Engineer: The target is [Ribosomal protein bS18]-alanine N-acetyltransferase from Bacillota.

Target sequence: MKRGRLMADIIIAPMTSGQVEAVAAIEKECFSTPWSNKAFSDAVESELYAYITAIAGEDGTVAGYAGMQVVLDEAEITNIAVAAPYRKRGIAVKLLEGLEMICRKKNVKYLHLEVRESNTAARSLYGKMGFEIDGIRKSFYQKPTENAVLMTKVL

Starting binder: QRLFRLFPERARYIALLYRQGNRKLAERLLRRLYRFFRSEVKTREERRELRRLFRDMARLMLGPGENADMVF

The two are predicted to dock like this:
Amino acid sequence: MKRGRLMADIIIAPMTSGQVEAVAAIEKECFSTPWSNKAFSDAVESELYAYITAIAGEDGTVAGYAGMQVVLDEAEITNIAVAAPYRKRGIAVKLLEGLEMICRKKNVKYLHLEVRESNTAARSLYGKMGFEIDGIRKSFYQKPTENAVLMTKVL
Amino acid sequence: QRLFRLFPERARYIALLYRQGNRKLAERLLRRLYRFFRSEVKTREERRELRRLFRDMARLMLGPGENADMVF
Repeated sequence: MKRGRLMADIIIAPMTSGQVEAVAAIEKECFSTPWSNKAFSDAVESELYAYITAIAGEDGTVAGYAGMQVVLDEAEITNIAVAAPYRKRGIAVKLLEGLEMICRKKNVKYLHLEVRESNTAARSLYGKMGFEIDGIRKSFYQKPTENAVLMTKVL
Repeated sequence: QRLFRLFPERARYIALLYRQGNRKLAERLLRRLYRFFRSEVKTREERRELRRLFRDMARLMLGPGENADMVF
């Protein structure tokens, strides 16, 4: 990082086709059943999906990404991840704020997500950002099998 | 109920089109399908069920492998 002591230069922007390879690498690092490069490429070109990246520094390093499927006034967050070197710096908050901004521009009223029941850190973050629990889906996750907590933010 | 009986089969067909590369058609059909059911639901329970089916549809469209994790 050019400014190693500060996390000043994080820019949130729409994901581009040129970023797909970097995003897919982060996805593989973070998830046991990662999306493919093709899935991210398709999402970038689709009217159903809105994907954004967090860009660090002047060299355009992808520090994280998030995306959602949007239909009418509903949106479902499909992926959110921050690359390991960039964690614990508020980047996930910036990504979620970026998705919310897109939702407001598209007149989305309900922003949904699923999260592992045991993921107390993510649940705490989502709670602080105004997401509320609206259900549980039993055995939703695999490897290991685990319930999902369903959370919704009303916009 | 009878209203939602056909949603899963139609959603699977749309997901198949998407995965086979007919992406724009699948997207158009999904929006049309969701809009129709959205106009037909009357209760909070029906809306919650439609939302659940929509979430399942998103998973079906993602292609090989299932992305069931949302963590960081």

Analyst: Every structure and binding outcome here is computed rather than measured.

Engineer: The first trial pairs R38Q with M70Q. Binder Arg38 forms a salt bridge with target Asp73, and Met70 rests against target Ile80. Is the pair tolerated without loss of predicted affinity?

Analyst: Yes, it is essentially unchanged, so the start remains the running best. Gln38 hydrogen-bonds to Asp73, perhaps standing in for the salt bridge, while Gln70 only grazes target Phe31.

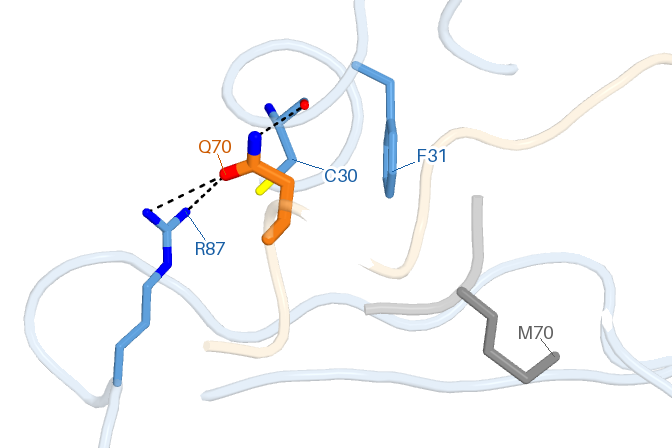
M70Q near target Phe31 and Arg87, with the old binder overlaid on the new pose, the old side chain gray, the new one orange and target residues blue. In every panel, a dashed line is a polar contact in that particular model; only those that persist from model to model count as bonds in the text.

Engineer: In R55H, the binder's arginine contacts target Glu76, His112 and Glu114. Which way does predicted binding move?

Analyst: Neither way. His55 keeps only packing against Glu76, but binder Arg51 picks up bonds to Glu76 and His112, which may compensate.

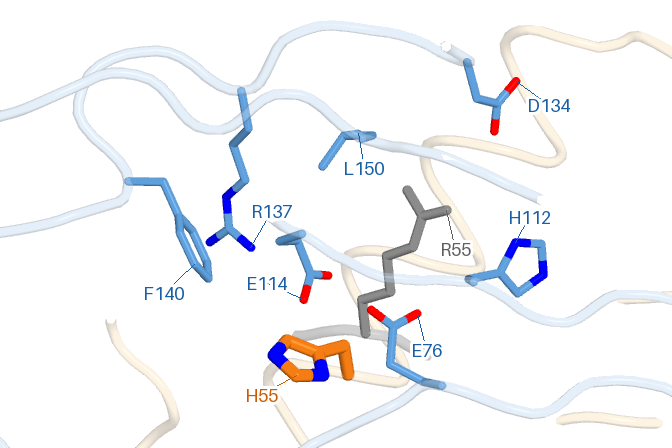
R55H among target Glu76, His112 and Glu114.

Engineer: R31G removes a binder side chain that brushes target Glu47 and Leu48. What is the expected outcome?

Analyst: Probably unchanged binding. Gly31 sits loosely by target Val71 and Leu72, and the arginine seemingly had little to lose.

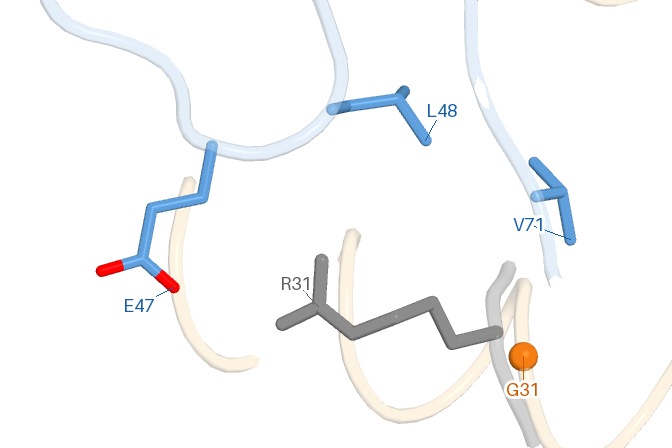
R31G near target Glu47, Leu48 and Val71.

Engineer: Next come F54W and R55E, in the binder's third helix. Phe54 lies against target Gln69 and Val71, and Arg55 pairs with target Glu76 and Glu114. Should the combination be avoided?

Analyst: Yes, predicted binding drops, and no reliable pose emerges. Glutamate may repel those acids, or tryptophan may be too bulky; the trial cannot separate them.

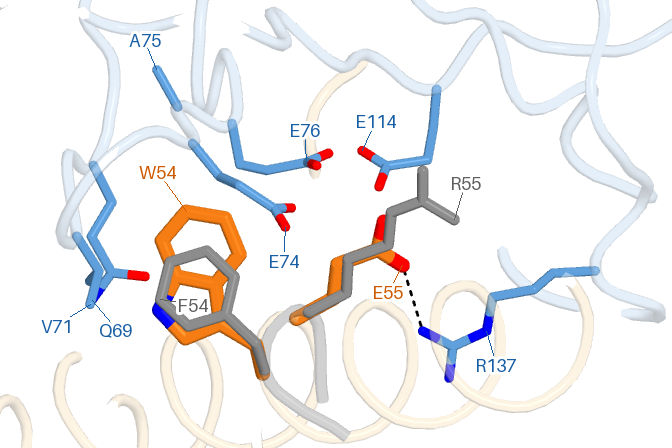
F54W and R55E with target Gln69, Val71, Glu76 and Glu114.

Engineer: Take R23N with D69E. Binder Arg23 pairs with target Asp42, while Asp69 pairs with target Arg116 and touches Phe31 and Tyr141. Does modelled affinity exceed the running best?

Analyst: No, it is comparable. Glu69 preserves the charge and the contacts. Asn23 has no lasting partner, suggesting that the Asp42 bridge is dispensable.

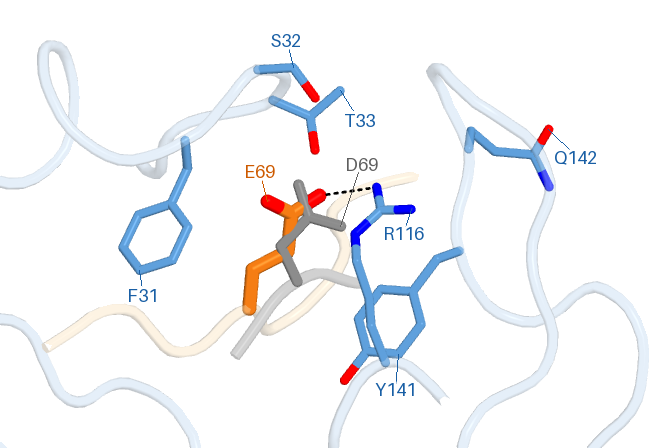
D69E beside target Phe31, Arg116 and Tyr141.

Engineer: R38M replaces the binder arginine that bridges to target Asp73. Is it tolerated?

Analyst: No, predicted affinity is lost, and the pose becomes uncertain. Methionine cannot bond to the acid as arginine and glutamine do, so this spot probably needs a polar donor.

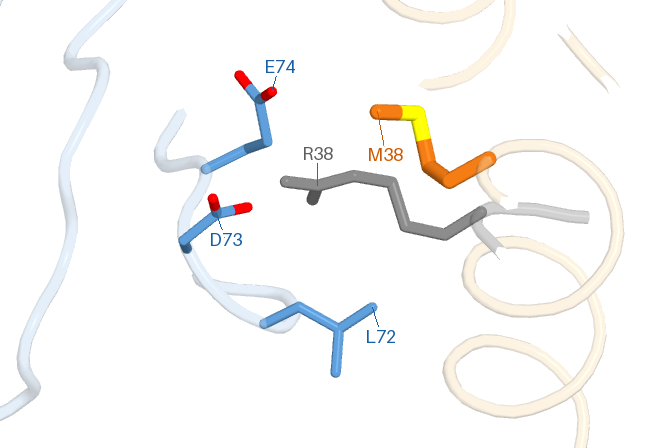
R38M near target Leu72, Asp73 and Glu74.

Engineer: For M61R, the binder's loop methionine only skims target Leu48, Tyr49 and Gln69. What is the direction of any predicted change?

Analyst: Upward, and this becomes the running best. Arg61 lies against target Trp35 and Tyr49 and hydrogen-bonds to the tyrosine. Its long chain and charged tip plausibly suit these aromatic rings. Binder Arg59 also gains a salt bridge to target Glu114.

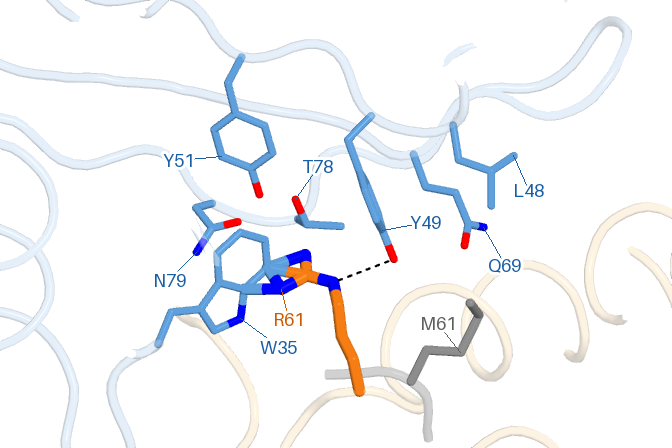
M61R with target Trp35, Leu48 and Tyr49.

Engineer: Now D69N. In this running best, binder Asp69 lightly touches target Ile80 and Tyr141. What outcome is expected?

Analyst: Probably diminished binding. Asn69 meets target Phe31, Arg116 and Asn119, but binder Phe54 loses contact with target Glu74 and His112. That distant loosening may outweigh the local gains.

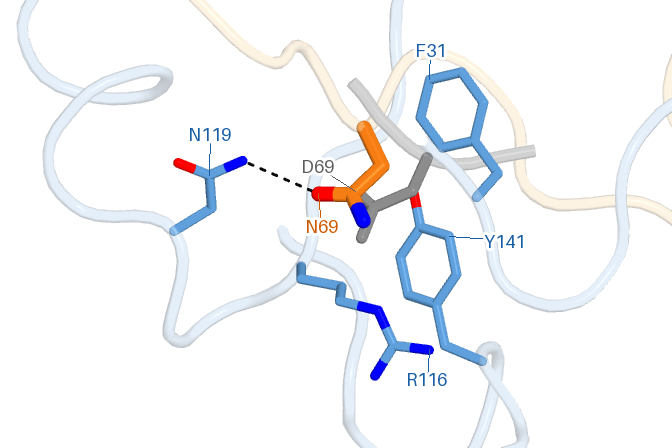
D69N among target Phe31, Arg116 and Asn119.

Engineer: Y34F removes a hydroxyl from the binder's second helix. Tyr34 covers target Val71, Leu72 and Glu74 and hydrogen-bonds to that glutamate. Should it be avoided?

Analyst: On this background, yes: modelled binding drops. Phe34 retains only Val71, and binder Arg61 loses its bond to target Tyr49. The hydroxyl may help seat this particular design.

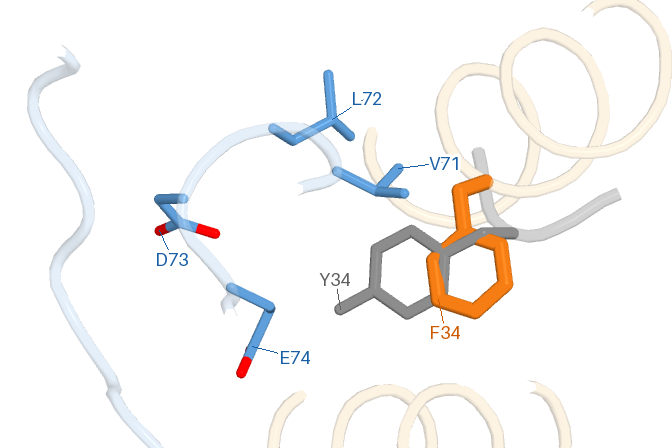
Y34F beside target Val71, Leu72 and Glu74.

Engineer: R55S shortens a binder arginine that now contacts target Glu76, His112, Leu113, Glu114, Asp134, Leu150 and Thr152. Is predicted affinity enhanced over the running best?

Analyst: Yes, greatly, and the substitution is carried forward. Ser55 hydrogen-bonds to Glu114, while binder Arg51 gains bonds to Glu76 and His112. A small residue may leave Arg51 room to fill the acidic site. His55 allowed the same Arg51 bonds without benefit, though, so serine's size or its own bond may also matter.

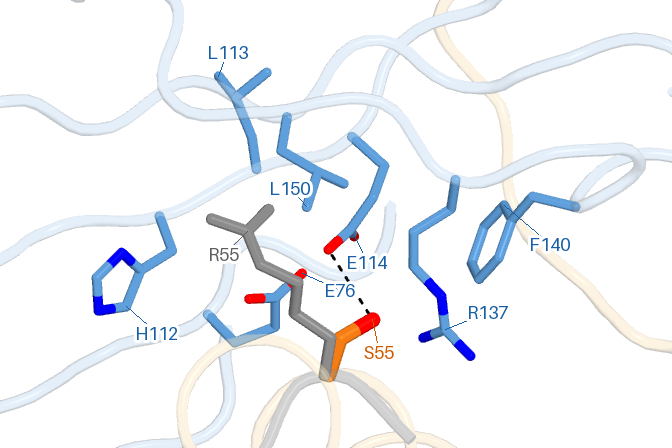
R55S among target Glu76, His112 and Glu114.

Engineer: Consider D56Y with M57Y. Binder Asp56 pairs with target Arg137, and Met57 grazes target Tyr49 and Gln69. Are they tolerated?

Analyst: No, predicted affinity falls sharply. The binder shifts, and neither tyrosine finds a stable contact. The lost salt bridge, the added bulk or both could be responsible.

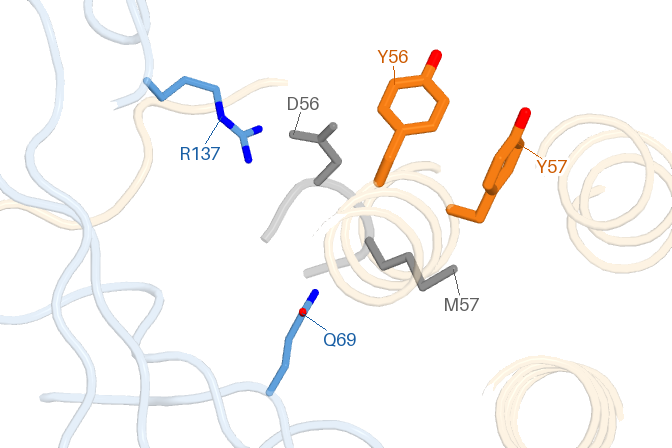
D56Y and M57Y near target Gln69 and Arg137.

Engineer: Then R51E with F72L. Binder Arg51 bridges to target Glu76, Glu114 and Asp134, and terminal Phe72 nestles against target Val82, Ala92, Ala122 and Leu125. Which way does modelled binding go?

Analyst: Steeply downward, with no dependable pose. Placing a negative charge among acids is the likelier cause, although neither substitution appears alone.

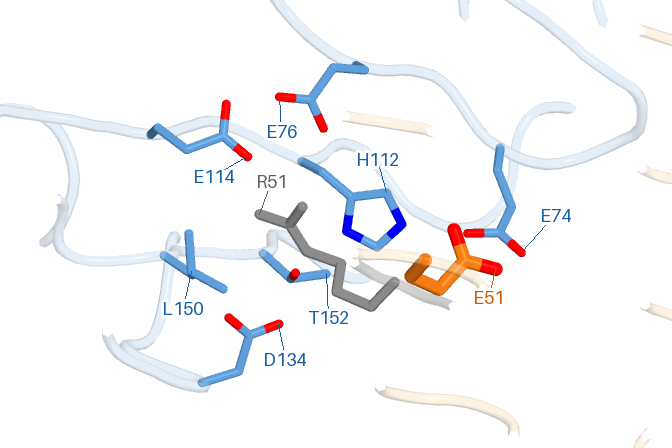
R51E overlaid on the earlier design's pose, near target Glu76, Glu114 and Asp134.

Engineer: In N67W, the binder's loop asparagine hydrogen-bonds to the backbone of target Phe140. What is the expected result?

Analyst: Probably weaker binding. Trp67 leans on Phe140 instead, and binder Ala58 loses its backbone bond to target Gln69. The ring apparently fails to replace the polar anchoring.

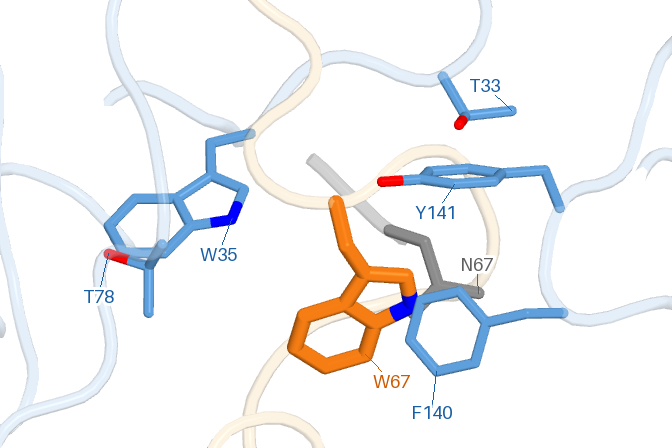
N67W near target Trp35, Phe140 and Tyr141.

Engineer: Y34F returns alongside L62V. Binder Tyr34 touches target Val71 and Leu72 and bonds to Glu74, while Leu62 rests on target Trp35. Should this pair be avoided?

Analyst: No, it boosts predicted binding and becomes the running best. Phe34 spans Val71, Leu72 and Glu74, Val62 stays on Trp35, and binder Glu27 gains a bond to target Glu47's backbone. Since Y34F alone hurt earlier, Val62 or the intervening Ser55 may alter how the ring sits. Neither new substitution can take sole credit.

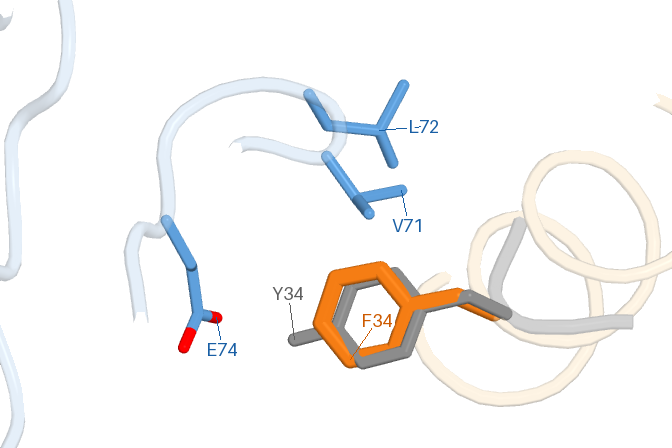
Y34F against target Val71, Leu72 and Glu74.

Engineer: Next is D69N with F72V. Binder Asp69 now touches target Phe31 and pairs with Arg116, and Phe72 only brushes target Val82, Arg87 and Ala92. Does computed affinity beat the running best?

Analyst: No, it is comparable. Asn69 keeps Phe31 but loses the salt bridge, while Val72 settles against target Ala92, Ala122 and Leu125. The effects may cancel, or both may be small.

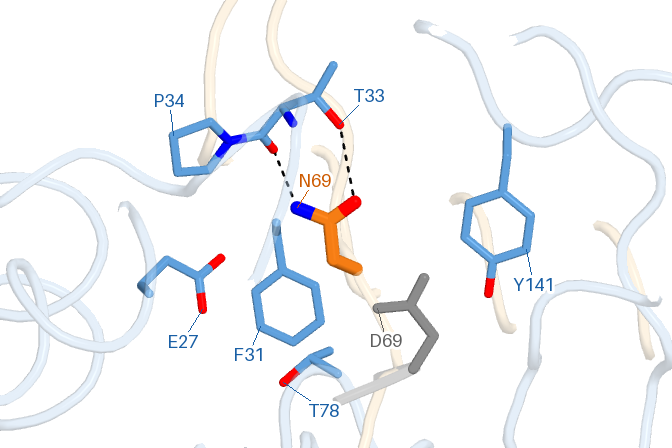
D69N near target Phe31 and Tyr141, with the old binder overlaid on the new pose.

Engineer: And D69N with R31K? Binder Asp69 has those same partners, and Arg31 lies on target Val71. Is that tolerated?

Analyst: Yes, with predicted affinity unchanged. Lys31 touches target Leu48 and Val71, and Asn69 touches target Phe31 and Tyr141. The Arg116 bridge seems optional on this background.

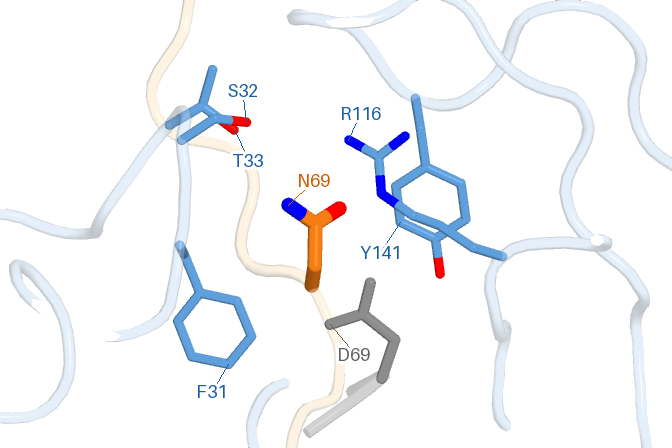
D69N near target Phe31, Arg116 and Tyr141, with the old binder overlaid on the new pose.

Engineer: P64A changes a binder loop proline with no persistent target contact. Does predicted binding move?

Analyst: In neither direction, so the running best stands. Ala64 also stays clear of the target, which probably explains it.

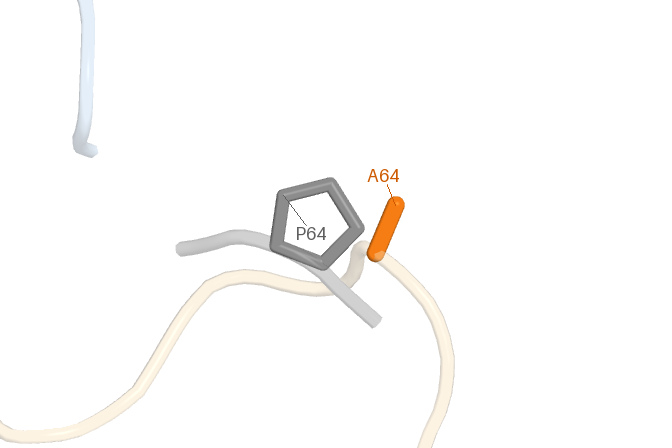
P64A, with no target residue close enough to draw.

Engineer: Which design is best overall?

Analyst: The one carrying Y34F, R55S, M61R and L62V. It has a confidently modelled interface and is predicted to bind far better than the start.

Final binder: QRLFRLFPERARYIALLYRQGNRKLAERLLRRLFRFFRSEVKTREERRELRRLFSDMARLRVGPGENADMVF

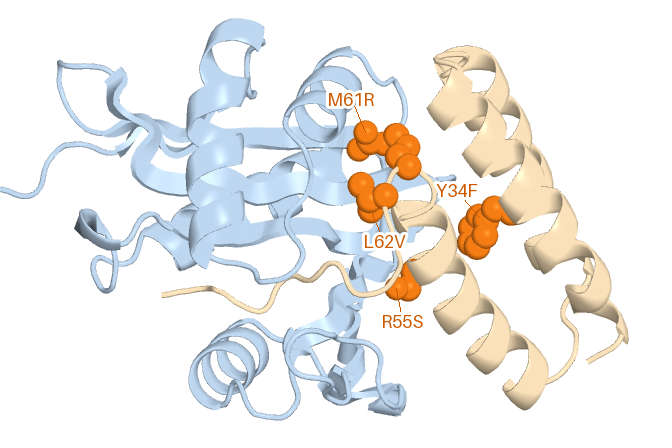
The final complex, with the target pale blue, the binder pale orange and side chains that differ from the start as orange spheres.

Engineer: What does this target want from a binder?

Analyst: The predictions favor Arg51 reaching into the target's acidic Glu76, Glu114 and Asp134, with a small, polar Ser55 beside it. They favor aromatic rings at binder positions 34 and 54 over target Val71 and Glu74, and a hydrogen-bond donor at 38 facing target Asp73. Binder Arg61 suits target Tyr49, a compact hydrophobe at 62 fits target Trp35, and Asp56 complements target Arg137. Binder positions 31 and 64 look forgiving, while the effects at 34 and 69 depend on the rest of the design.

They disfavor methionine at 38 and tryptophan at 67. With less certainty, because these substitutions come in pairs, they also disfavor acids at 51 or 55 and larger rings at 54, 56 or 57.